# Editing an antibody against a YmgB/AriR protein

A lone phenylalanine sits in the largely helical binding site of the target, biofilm development protein YmgB/AriR from Nostocales, among both hydrophobic and charged neighbours. The binder was an antibody Fv. All structures and outcomes described here came from model predictions rather than experiments.

Target sequence: MNSPALLYPSISTPAETAVKKIVDKIISSGIMSRQDHTLLTSTILANGDLTEGERRLINRVFDHIQTGQLKLSDW

Starting design: VH: EVQLVESGGGLVQPGGSLRLSCAASGFTFSDSWMHWVRQAPGKGLEWVAYIKPDNGLTSYADSVKGRFTISADTSKNTAYLQMNSLRAEDTAVYYCARSRLGGFGRFDYWGQGTLVTVSS VL: DIQMTQSPSSLSASVGDRVTITCRASQSDPILLAWYQQKPGKAPKLLIYSATTLQSGVPSRFSGSRSGTDFTLTISSLQPEDFATYYCQQSSFLIPVYTFGQGTKVEIK

Predicted structure:
């Protein structure tokens, strides 16, 4: 019996989807504003315990800041 | 279960060197920030350095820049602190701690510490 | 460079008292603040992160709040096991460094 390998999609919660939208905007634009920071941190607080997907998305932003891949606006 | 075990502390003369180890288990080591935090006898906590093992990014407190080097070996799930040019004010208990969120200071697991004494 | 001023340095209180510990930051944003408890001879333990979020397993008598640059840890009804030193810790996305307050020693009368 031969089954193709399947990509198991992550089951996104509404909160994880909100975090992803914020992070995708920041990463794709290369810019993080004070509003973006506030929105991201507020979304994290609303979630309580973070999913692994949310944690990884947040950490991508921090890594991009540390490597100089983001401009910080309105700070 | 998450565990962090520090080792390598001891007595060393001023100007000397010492290497601390933090053996980690119970979590994905490469996908975490590993921190060193120290506490001089009778004093408060002082953050020293971190490393993200999967990409090697580091940060240091000004008090140790140029003298201390943090590193990690993902094959051994171990973080290291190489301490050179040691001074009496480096005398402290050295804790390793874990964070899974960059920039949030959420150090959710700590080892029990290893004592470094810098004395003539 | 964010400076944290923690107050008081020590306090004495009775079991059942409401205890408040304050950290003030030298700058208003972007600050993410955590609170830790340390008992003698032990490693610190995370109580609260992001100023207000209770870490899993921490009793609900602990709470955190923020007003501007003032961050507060409250113990609503002090218990004998709450005898410890408490530290605030600041962080941010902008600056990959961390700073602890100087600590508050809580002694049970």
């Amino acid at each position: 019996m031969n089954s193709p390998a399947l990509l198991y999609p992550s089951i996104s919660t509404p909160a994880e989807t909100a975090v992803k939208k914020i992070v995708d905007k920041i990463i794709s634009s290369g810019i993080m504003s004070r509003q973006d920071h506030t929105l991201l941190t507020s979304t994290i607080l609303a979630n309580g315990d973070l999913t692994e997907g949310e944690r990884r998305l947040i950490n991508r932003v921090f890594d991009h800041i540390q490597t100089g891949q983001l401009k910080l606006s309105d700070w | 279960e998450v565990q962090l075990v520090e080792s390598g502390g001891g007595l060393v003369q001023p100007g000397g060197s010492l290497r601390l180890s933090c053996a980690a288990s119970g979590f994905t080591f490469s996908d975490s920030w590993m921190h060193w935090v120290r506490q001089a006898p009778g004093k408060g906590l002082e953050w020293v350095a971190y490393i993200k093992p999967d990409n090697g990014l580091t940060s240091y407190a000004d008090s140790v820049k140029g003298r201390f080097t943090i590193s990690a070996d993902t094959s051994k799930n171990t973080a290291y602190l190489q301490m050179n040019s040691l001074r009496a004010e480096d005398t402290a208990v050295y804790y390793c701690a874990r964070s899974r969120l960059g920039g949030f200071g959420r150090f959710d697991y700590w080892g029990q510490g290893t004592l470094v004494t810098v004395s003539s | 460079d964010i400076q944290m001023t923690q107050s008081p340095s020590s306090l004495s209180a009775s079991v059942g008292d409401r205890v408040t510990i304050t950290c003030r930051a030298s700058q208003s944003d972007p600050i993410l603040l955590a609170w830790y408890q340390q008992k003698p001879g032990k490693a610190p333990k995370l109580l609260i992160y992001s100023a207000t979020t209770l870490q899993s397993g921490v009793p609900s008598r602990f709470s955190g709040s923020r007003s501007g640059t003032d961050f507060t840890l409250t113990i609503s009804s002090l218990q004998p096991e709450d005898f410890a030193t408490y530290y605030c810790q600041q962080s941010s996305f902008l600056i990959p460094v961390y700073t602890f307050g100087q600590g508050t020693k809580v002694e049970i009368k």

Numbering runs sequentially along each chain, not by an antibody scheme. At the start, target F62 was surrounded by heavy-chain W33 and Y50 and light-chain F93 and P96. Heavy-chain D31 formed salt bridges with target R55 and R56, and heavy-chain R100 with target E52.

## Trial 1

Heavy-chain R100L + light-chain L32S lowered predicted affinity. The CDR-H3 arginine had paired with target E52 and lain against R55, while the CDR-L1 leucine had no consistent contact. The variant could not be placed reliably, but leucine's inability to form a salt bridge offered a plausible cause. The starting design was kept.

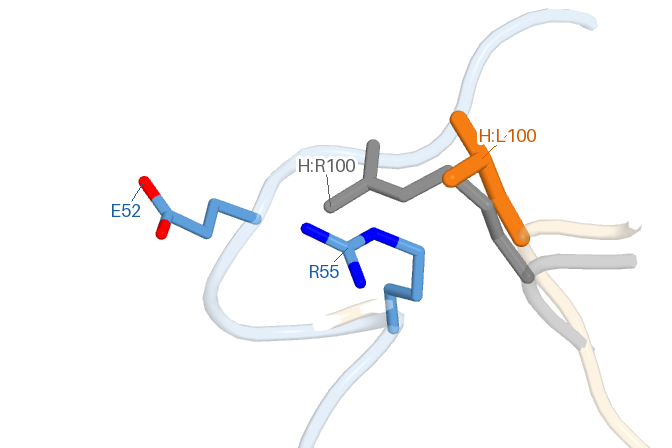
Heavy-chain R100L beside target E52 and R55, with the old side chain gray, the new one orange and target residues blue. The close-ups each come from a single predicted structure, whose polar contacts are dashed; some don't hold up in repeat predictions, and the text doesn't count them.

## Trial 2

With heavy-chain D31Y + light-chain D29E, the antibody was expected to be a much weaker binder. Tyrosine removed the CDR-H1 charge facing target R55 and R56, while glutamate lengthened the CDR-L1 acid paired with target R34. No dependable pose emerged, and either edit could have disturbed charge pairing. Both were dropped.

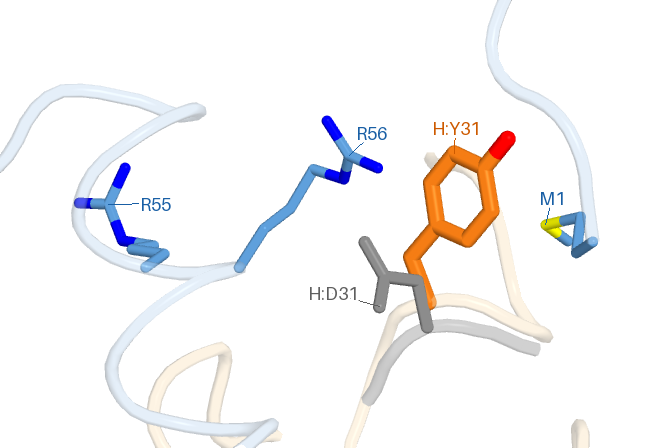
Heavy-chain D31Y with target M1, R55 and R56.

## Trial 3

Heavy-chain W33Y + D54Y + light-chain L32F gave much higher predicted affinity. In CDR-H1, tyrosine preserved the tryptophan's packing against target N59 and F62 and added a hydrogen bond to D63. Light-chain F32 reached target T41 and L45, which the smaller leucine had not. Heavy-chain position 54 made no steady contact before or after, and heavy-chain Y50 lost its packing against target Q66.

The added hydrogen bond and hydrophobic contact probably helped, although their effects could not be separated. All three edits were carried forward in the best design so far.

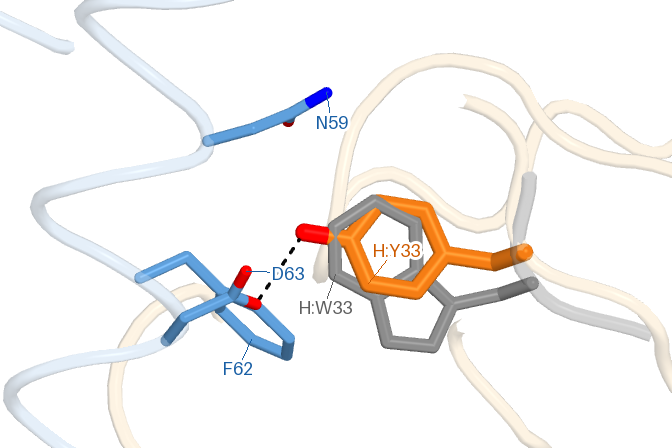
Heavy-chain W33Y with target N59, F62 and D63.

## Trial 4

Predicted affinity was lower after heavy-chain Y50D + R100Q + light-chain T53Y. Aspartate in CDR-H2 gave up the ring contact with target F62. Glutamine still lay against target R55 but lacked the salt bridge to E52. The CDR-L2 tyrosine gained contact with target G48 and a hydrogen bond to the L45 backbone, apparently too little compensation. The edits were discarded.

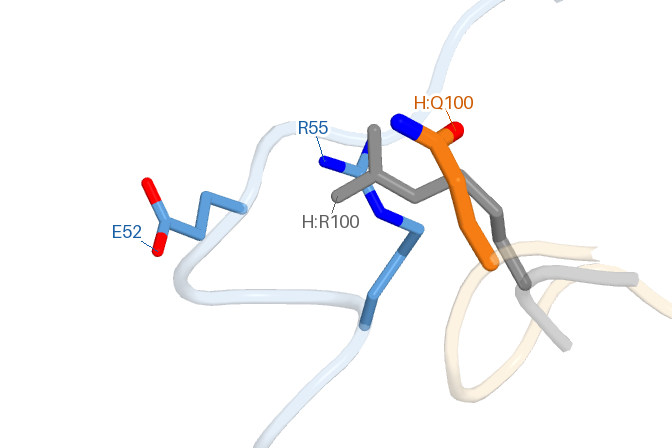
Heavy-chain R100Q with target E52 and R55.

## Trial 5

Heavy-chain R106Y + light-chain S92G was expected to make a stronger binder. Direct contacts explained little: the CDR-H3 tyrosine only grazed target R55 where arginine had no steady contact, and the CDR-L3 glycine lost serine's marginal contact with target F62.

Elsewhere, heavy-chain F104 gained target T41 and L45, and light-chain P30 also reached T41, though other contacts lapsed, including heavy-chain L101 against target I58. The benefit may have come from the loops settling differently. This became the best design so far.

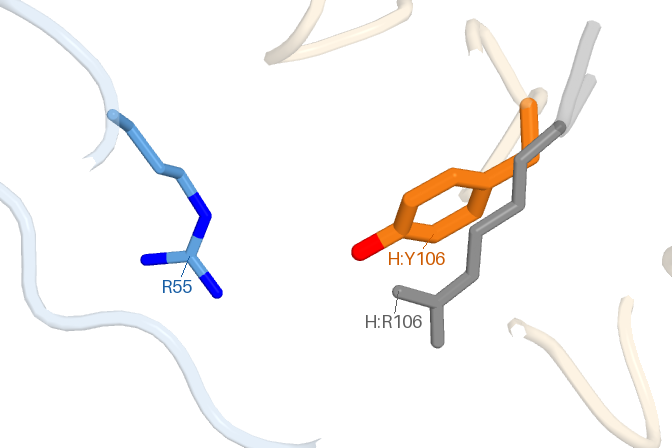
Heavy-chain R106Y with target R55.

## Trial 6

Heavy-chain L57F + light-chain F93Y sharply lowered predicted affinity. In CDR-L3, F93 had nestled among target L40, T41, I44, I58, V61 and I65. Tyrosine met only H37 and I65 in a shifted pose, suggesting that this mostly nonpolar patch tolerated a hydroxyl poorly. The CDR-H2 edit, which traded target D63 for T67, may also have contributed. Neither was kept.

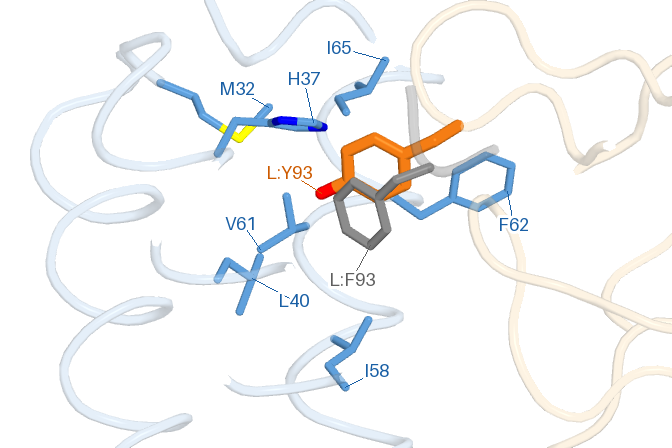
Light-chain F93Y with target residues including H37, L40, I58, V61 and I65.

## Trial 7

A much weaker binder was expected from heavy-chain K52S + L57N + light-chain I31M. Serine removed the CDR-H2 salt bridge to target D63. Asparagine exchanged leucine's packing against target D63 and Q66 for T67, G68 and a hydrogen bond to the Q66 backbone. Methionine lost a faint contact with target L45. The antibody moved, taking heavy-chain Y33 off target N59 and F62, perhaps because CDR-H2 no longer held D63. The edits were rejected.

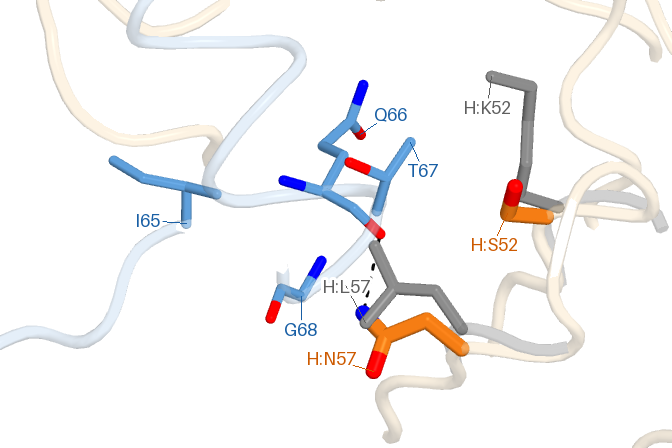
Heavy-chain K52S + L57N with target I65, Q66, T67 and G68, the old binder overlaid on the new pose.

## Trial 8

Heavy-chain R100Y + F104H left predicted affinity far below that of the best design so far. Tyrosine retained packing against target R55 and the backbone hydrogen bond to N59, but lost the E52 salt bridge. Phenylalanine had covered target T41, I44 and L45, whereas the more polar histidine merely brushed I44. Both CDR-H3 losses plausibly mattered, and the pair was set aside.

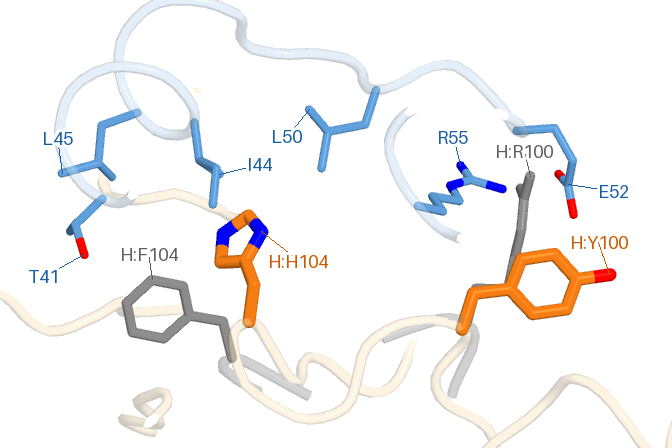
Heavy-chain R100Y + F104H with target T41, I44, L45, L50, E52 and R55.

## Trial 9

After heavy-chain Y33I + light-chain P30L, the antibody was expected to be a weaker binder. Isoleucine, lacking both ring and hydroxyl, kept none of tyrosine's contacts with target N59, F62 and D63. In CDR-L1, leucine held target H37 but lost T41. The pose shifted, possibly as a result of these losses, and neither edit was retained.

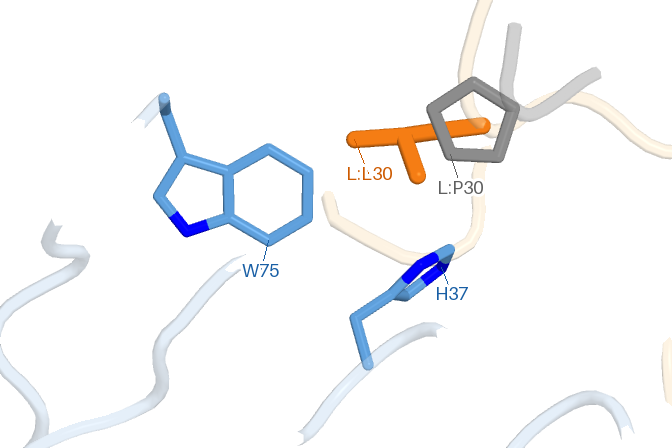
Light-chain P30L with target H37 and W75, the old binder overlaid on the new pose.

## Trial 10

Heavy-chain L101W + light-chain P30F produced far lower predicted affinity. The CDR-H3 leucine had rested against target L50 and R55, but tryptophan only skimmed L72. Light-chain position 30 moved from target H37 and T41 to R55, I58, N59 and F62. Such a rearrangement suggested that the original pose lacked room for one or both rings. The variant was dropped.

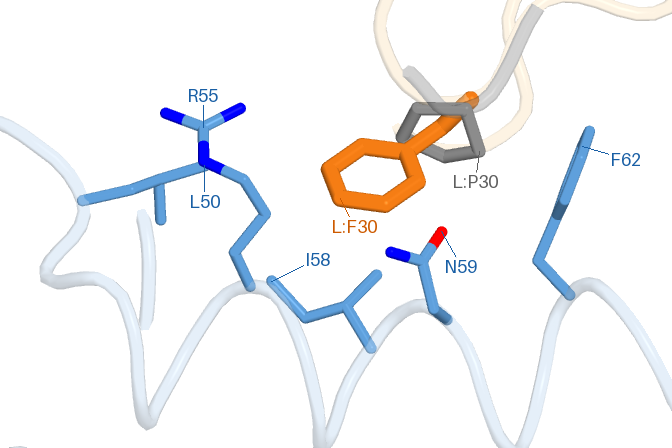
Light-chain P30F with target L50, R55, I58, N59 and F62, the old binder overlaid on the new pose.

## Trial 11

Heavy-chain Y106I + light-chain L94I + P96I was expected to yield a far weaker binder. In CDR-L3, I94 kept target H37 and W75 but lost I65 and the backbone hydrogen bond to Q66, while I96 kept target F62 but lost Q66. Heavy-chain I106 no longer grazed target R55. Branching near the backbone and the loss of proline may have reshaped CDR-L3. The pose shifted, heavy-chain R100 lost its salt bridge, and the edits were discarded.

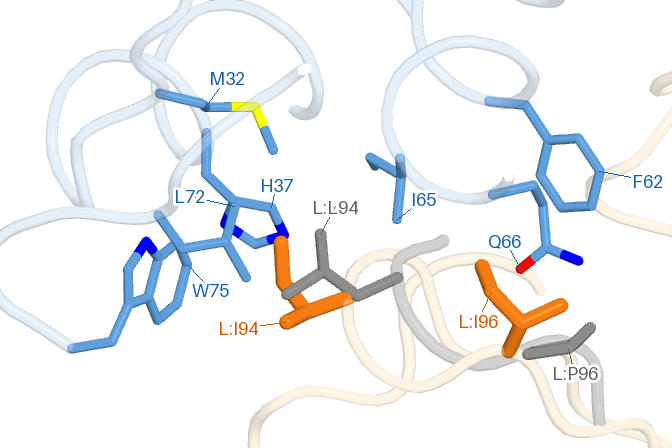
Light-chain L94I + P96I with target residues including H37, F62, I65, Q66 and W75.

## Trial 12

Predicted affinity fell steeply with heavy-chain D31S + L101R + light-chain S50H. Serine removed the charge paired with target R56, and arginine put a positive charge where leucine had touched target L50 and R55. Light-chain S50 had only brushed target L45. Poorer charge matching was plausible, but there was no reliable pose to check it against. The best design so far stood.

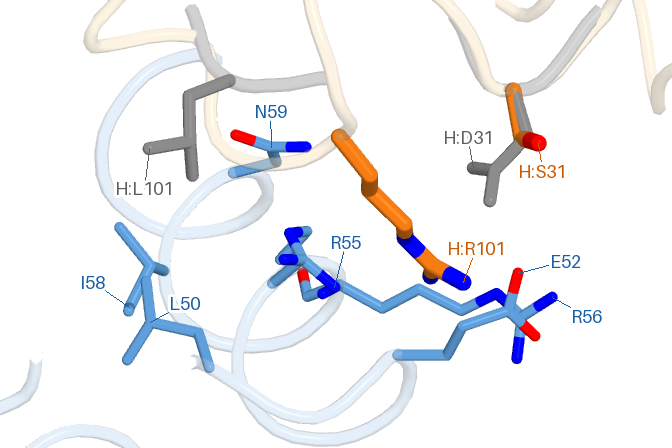
Heavy-chain D31S + L101R with target residues including L50, R55 and R56, the variant overlaid on the earlier pose.

## Trial 13

Light-chain F93W + P96Y lowered predicted affinity. Tryptophan stayed on target L40, I44, I58 and V61 and added H37, but lost T41 and I65. Tyrosine kept proline's packing against target F62 and Q66 and hydrogen-bonded to their backbones. Meanwhile, light-chain L94 lost its bond to target Q66, and heavy-chain F104 left target L45. The larger rings may have disturbed their neighbours more than the new bonds repaid. Both edits were dropped.

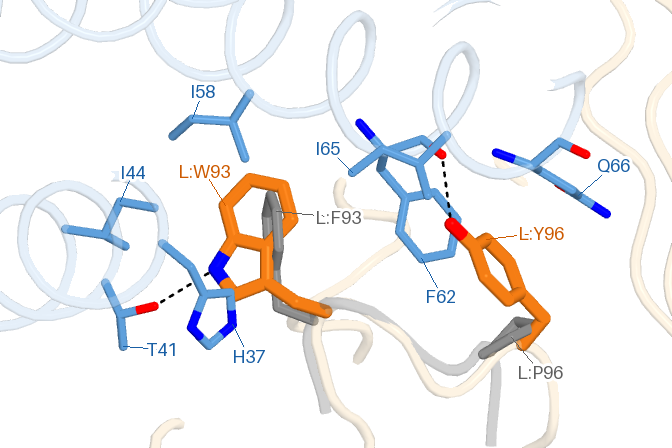
Light-chain F93W + P96Y with target H37, T41, I44, I58, F62, I65 and Q66.

## Trial 14

With heavy-chain D31E + light-chain F32L + Y98F, a much weaker binder was expected. These edits lengthened the acid paired with target R56, removed the ring against L45, and took the hydroxyl from a residue at the edge of F62. Though chemically conservative, together they left no trustworthy pose, so the cause remained unclear. None was kept.

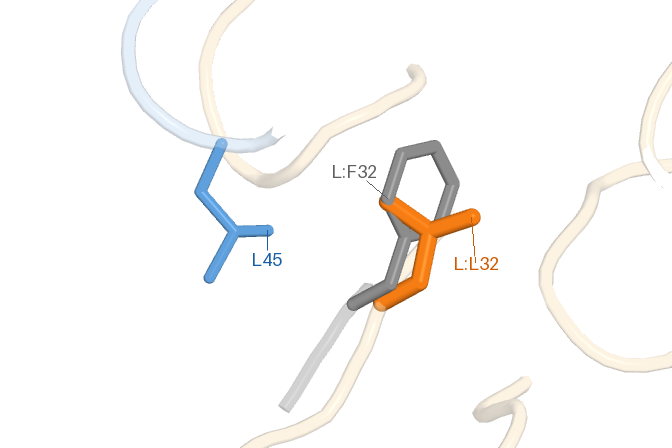
Light-chain F32L with target L45, the variant overlaid on the earlier pose.

## Trial 15

Heavy-chain Y50L + light-chain F32D + L94A gave much lower predicted affinity. The tyrosine had touched target F62, the phenylalanine L45, and the leucine H37, I65 and W75. Shrinking all three while placing a charge near target L45 probably cost hydrophobic packing, although the complex could not be modelled confidently. The variant was rejected.

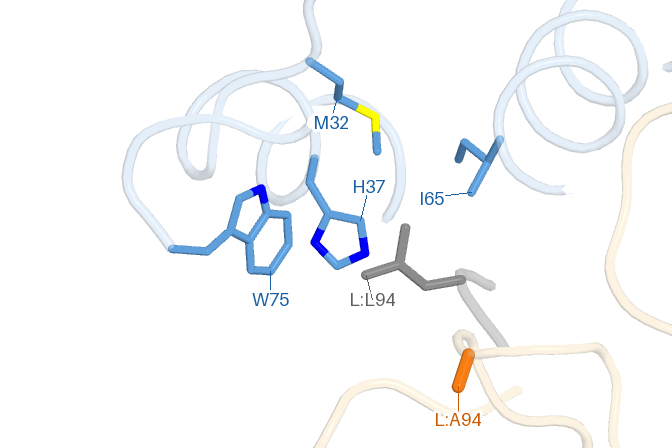
Light-chain L94A with target M32, H37, I65 and W75, the variant overlaid on the earlier pose.

## Trial 16

Heavy-chain N55Y + G102D was expected to make a far weaker binder. The CDR-H2 asparagine had hydrogen-bonded to target D63, and the CDR-H3 glycine's backbone to target N59. Added bulk or charge may have disrupted these close approaches, but no reliable pose showed how. Neither edit was carried forward.

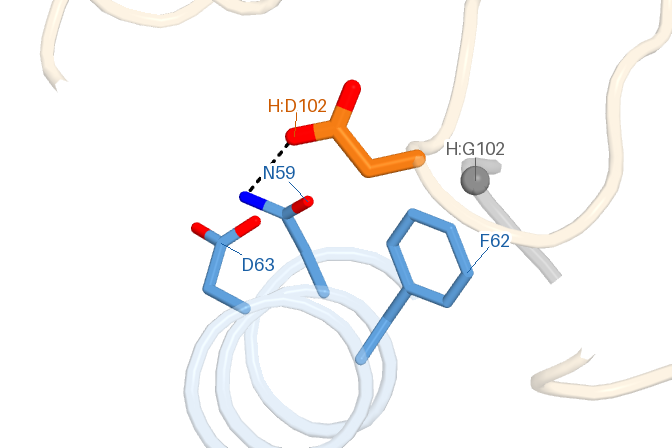
Heavy-chain G102D with target N59, F62 and D63.

## What the target wants from a binder

The best design overall came from trial 5 and carried heavy-chain W33Y + D54Y + R106Y + light-chain L32F + S92G. Its interface was modelled confidently, and its predicted affinity was much higher than the starting design's.

Final design: VH: EVQLVESGGGLVQPGGSLRLSCAASGFTFSDSYMHWVRQAPGKGLEWVAYIKPYNGLTSYADSVKGRFTISADTSKNTAYLQMNSLRAEDTAVYYCARSRLGGFGYFDYWGQGTLVTVSS VL: DIQMTQSPSSLSASVGDRVTITCRASQSDPIFLAWYQQKPGKAPKLLIYSATTLQSGVPSRFSGSRSGTDFTLTISSLQPEDFATYYCQQSGFLIPVYTFGQGTKVEIK

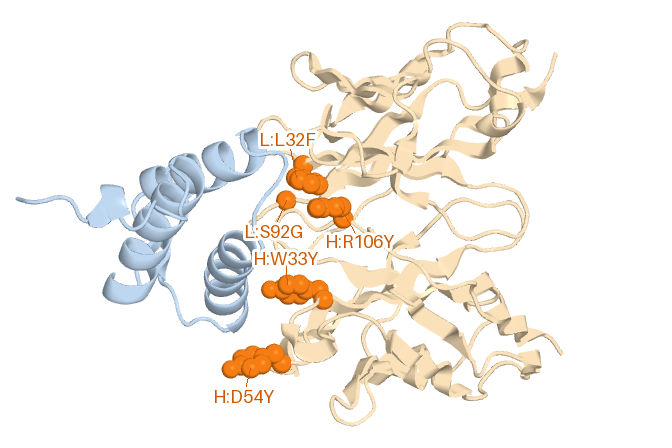
The final complex, with the target pale blue, the binder pale orange and side chains that differ from the start as orange spheres.

Because edits always came in groups, preferences at single positions remained inferences. On the target's hydrophobic surface, the predictions favored phenylalanines: light-chain F93 among target L40, I44, I58, V61 and I65, with heavy-chain F104 and light-chain F32 at target L45. Around target F62 they favored heavy-chain Y33 and Y50 and light-chain P96. Light-chain P30 and L94 and heavy-chain L101 supplied compact nonpolar packing.

The favored polar contacts matched heavy-chain D31 to target R56, heavy-chain R100 to target E52, and heavy-chain K52, Y33 and N55 to target D63, with heavy-chain G102 offering its backbone to target N59. The predictions disfavored variants that removed these charge pairs, brought polar groups onto the hydrophobic surface, or replaced compact contact residues with large rings, even when new hydrogen bonds appeared.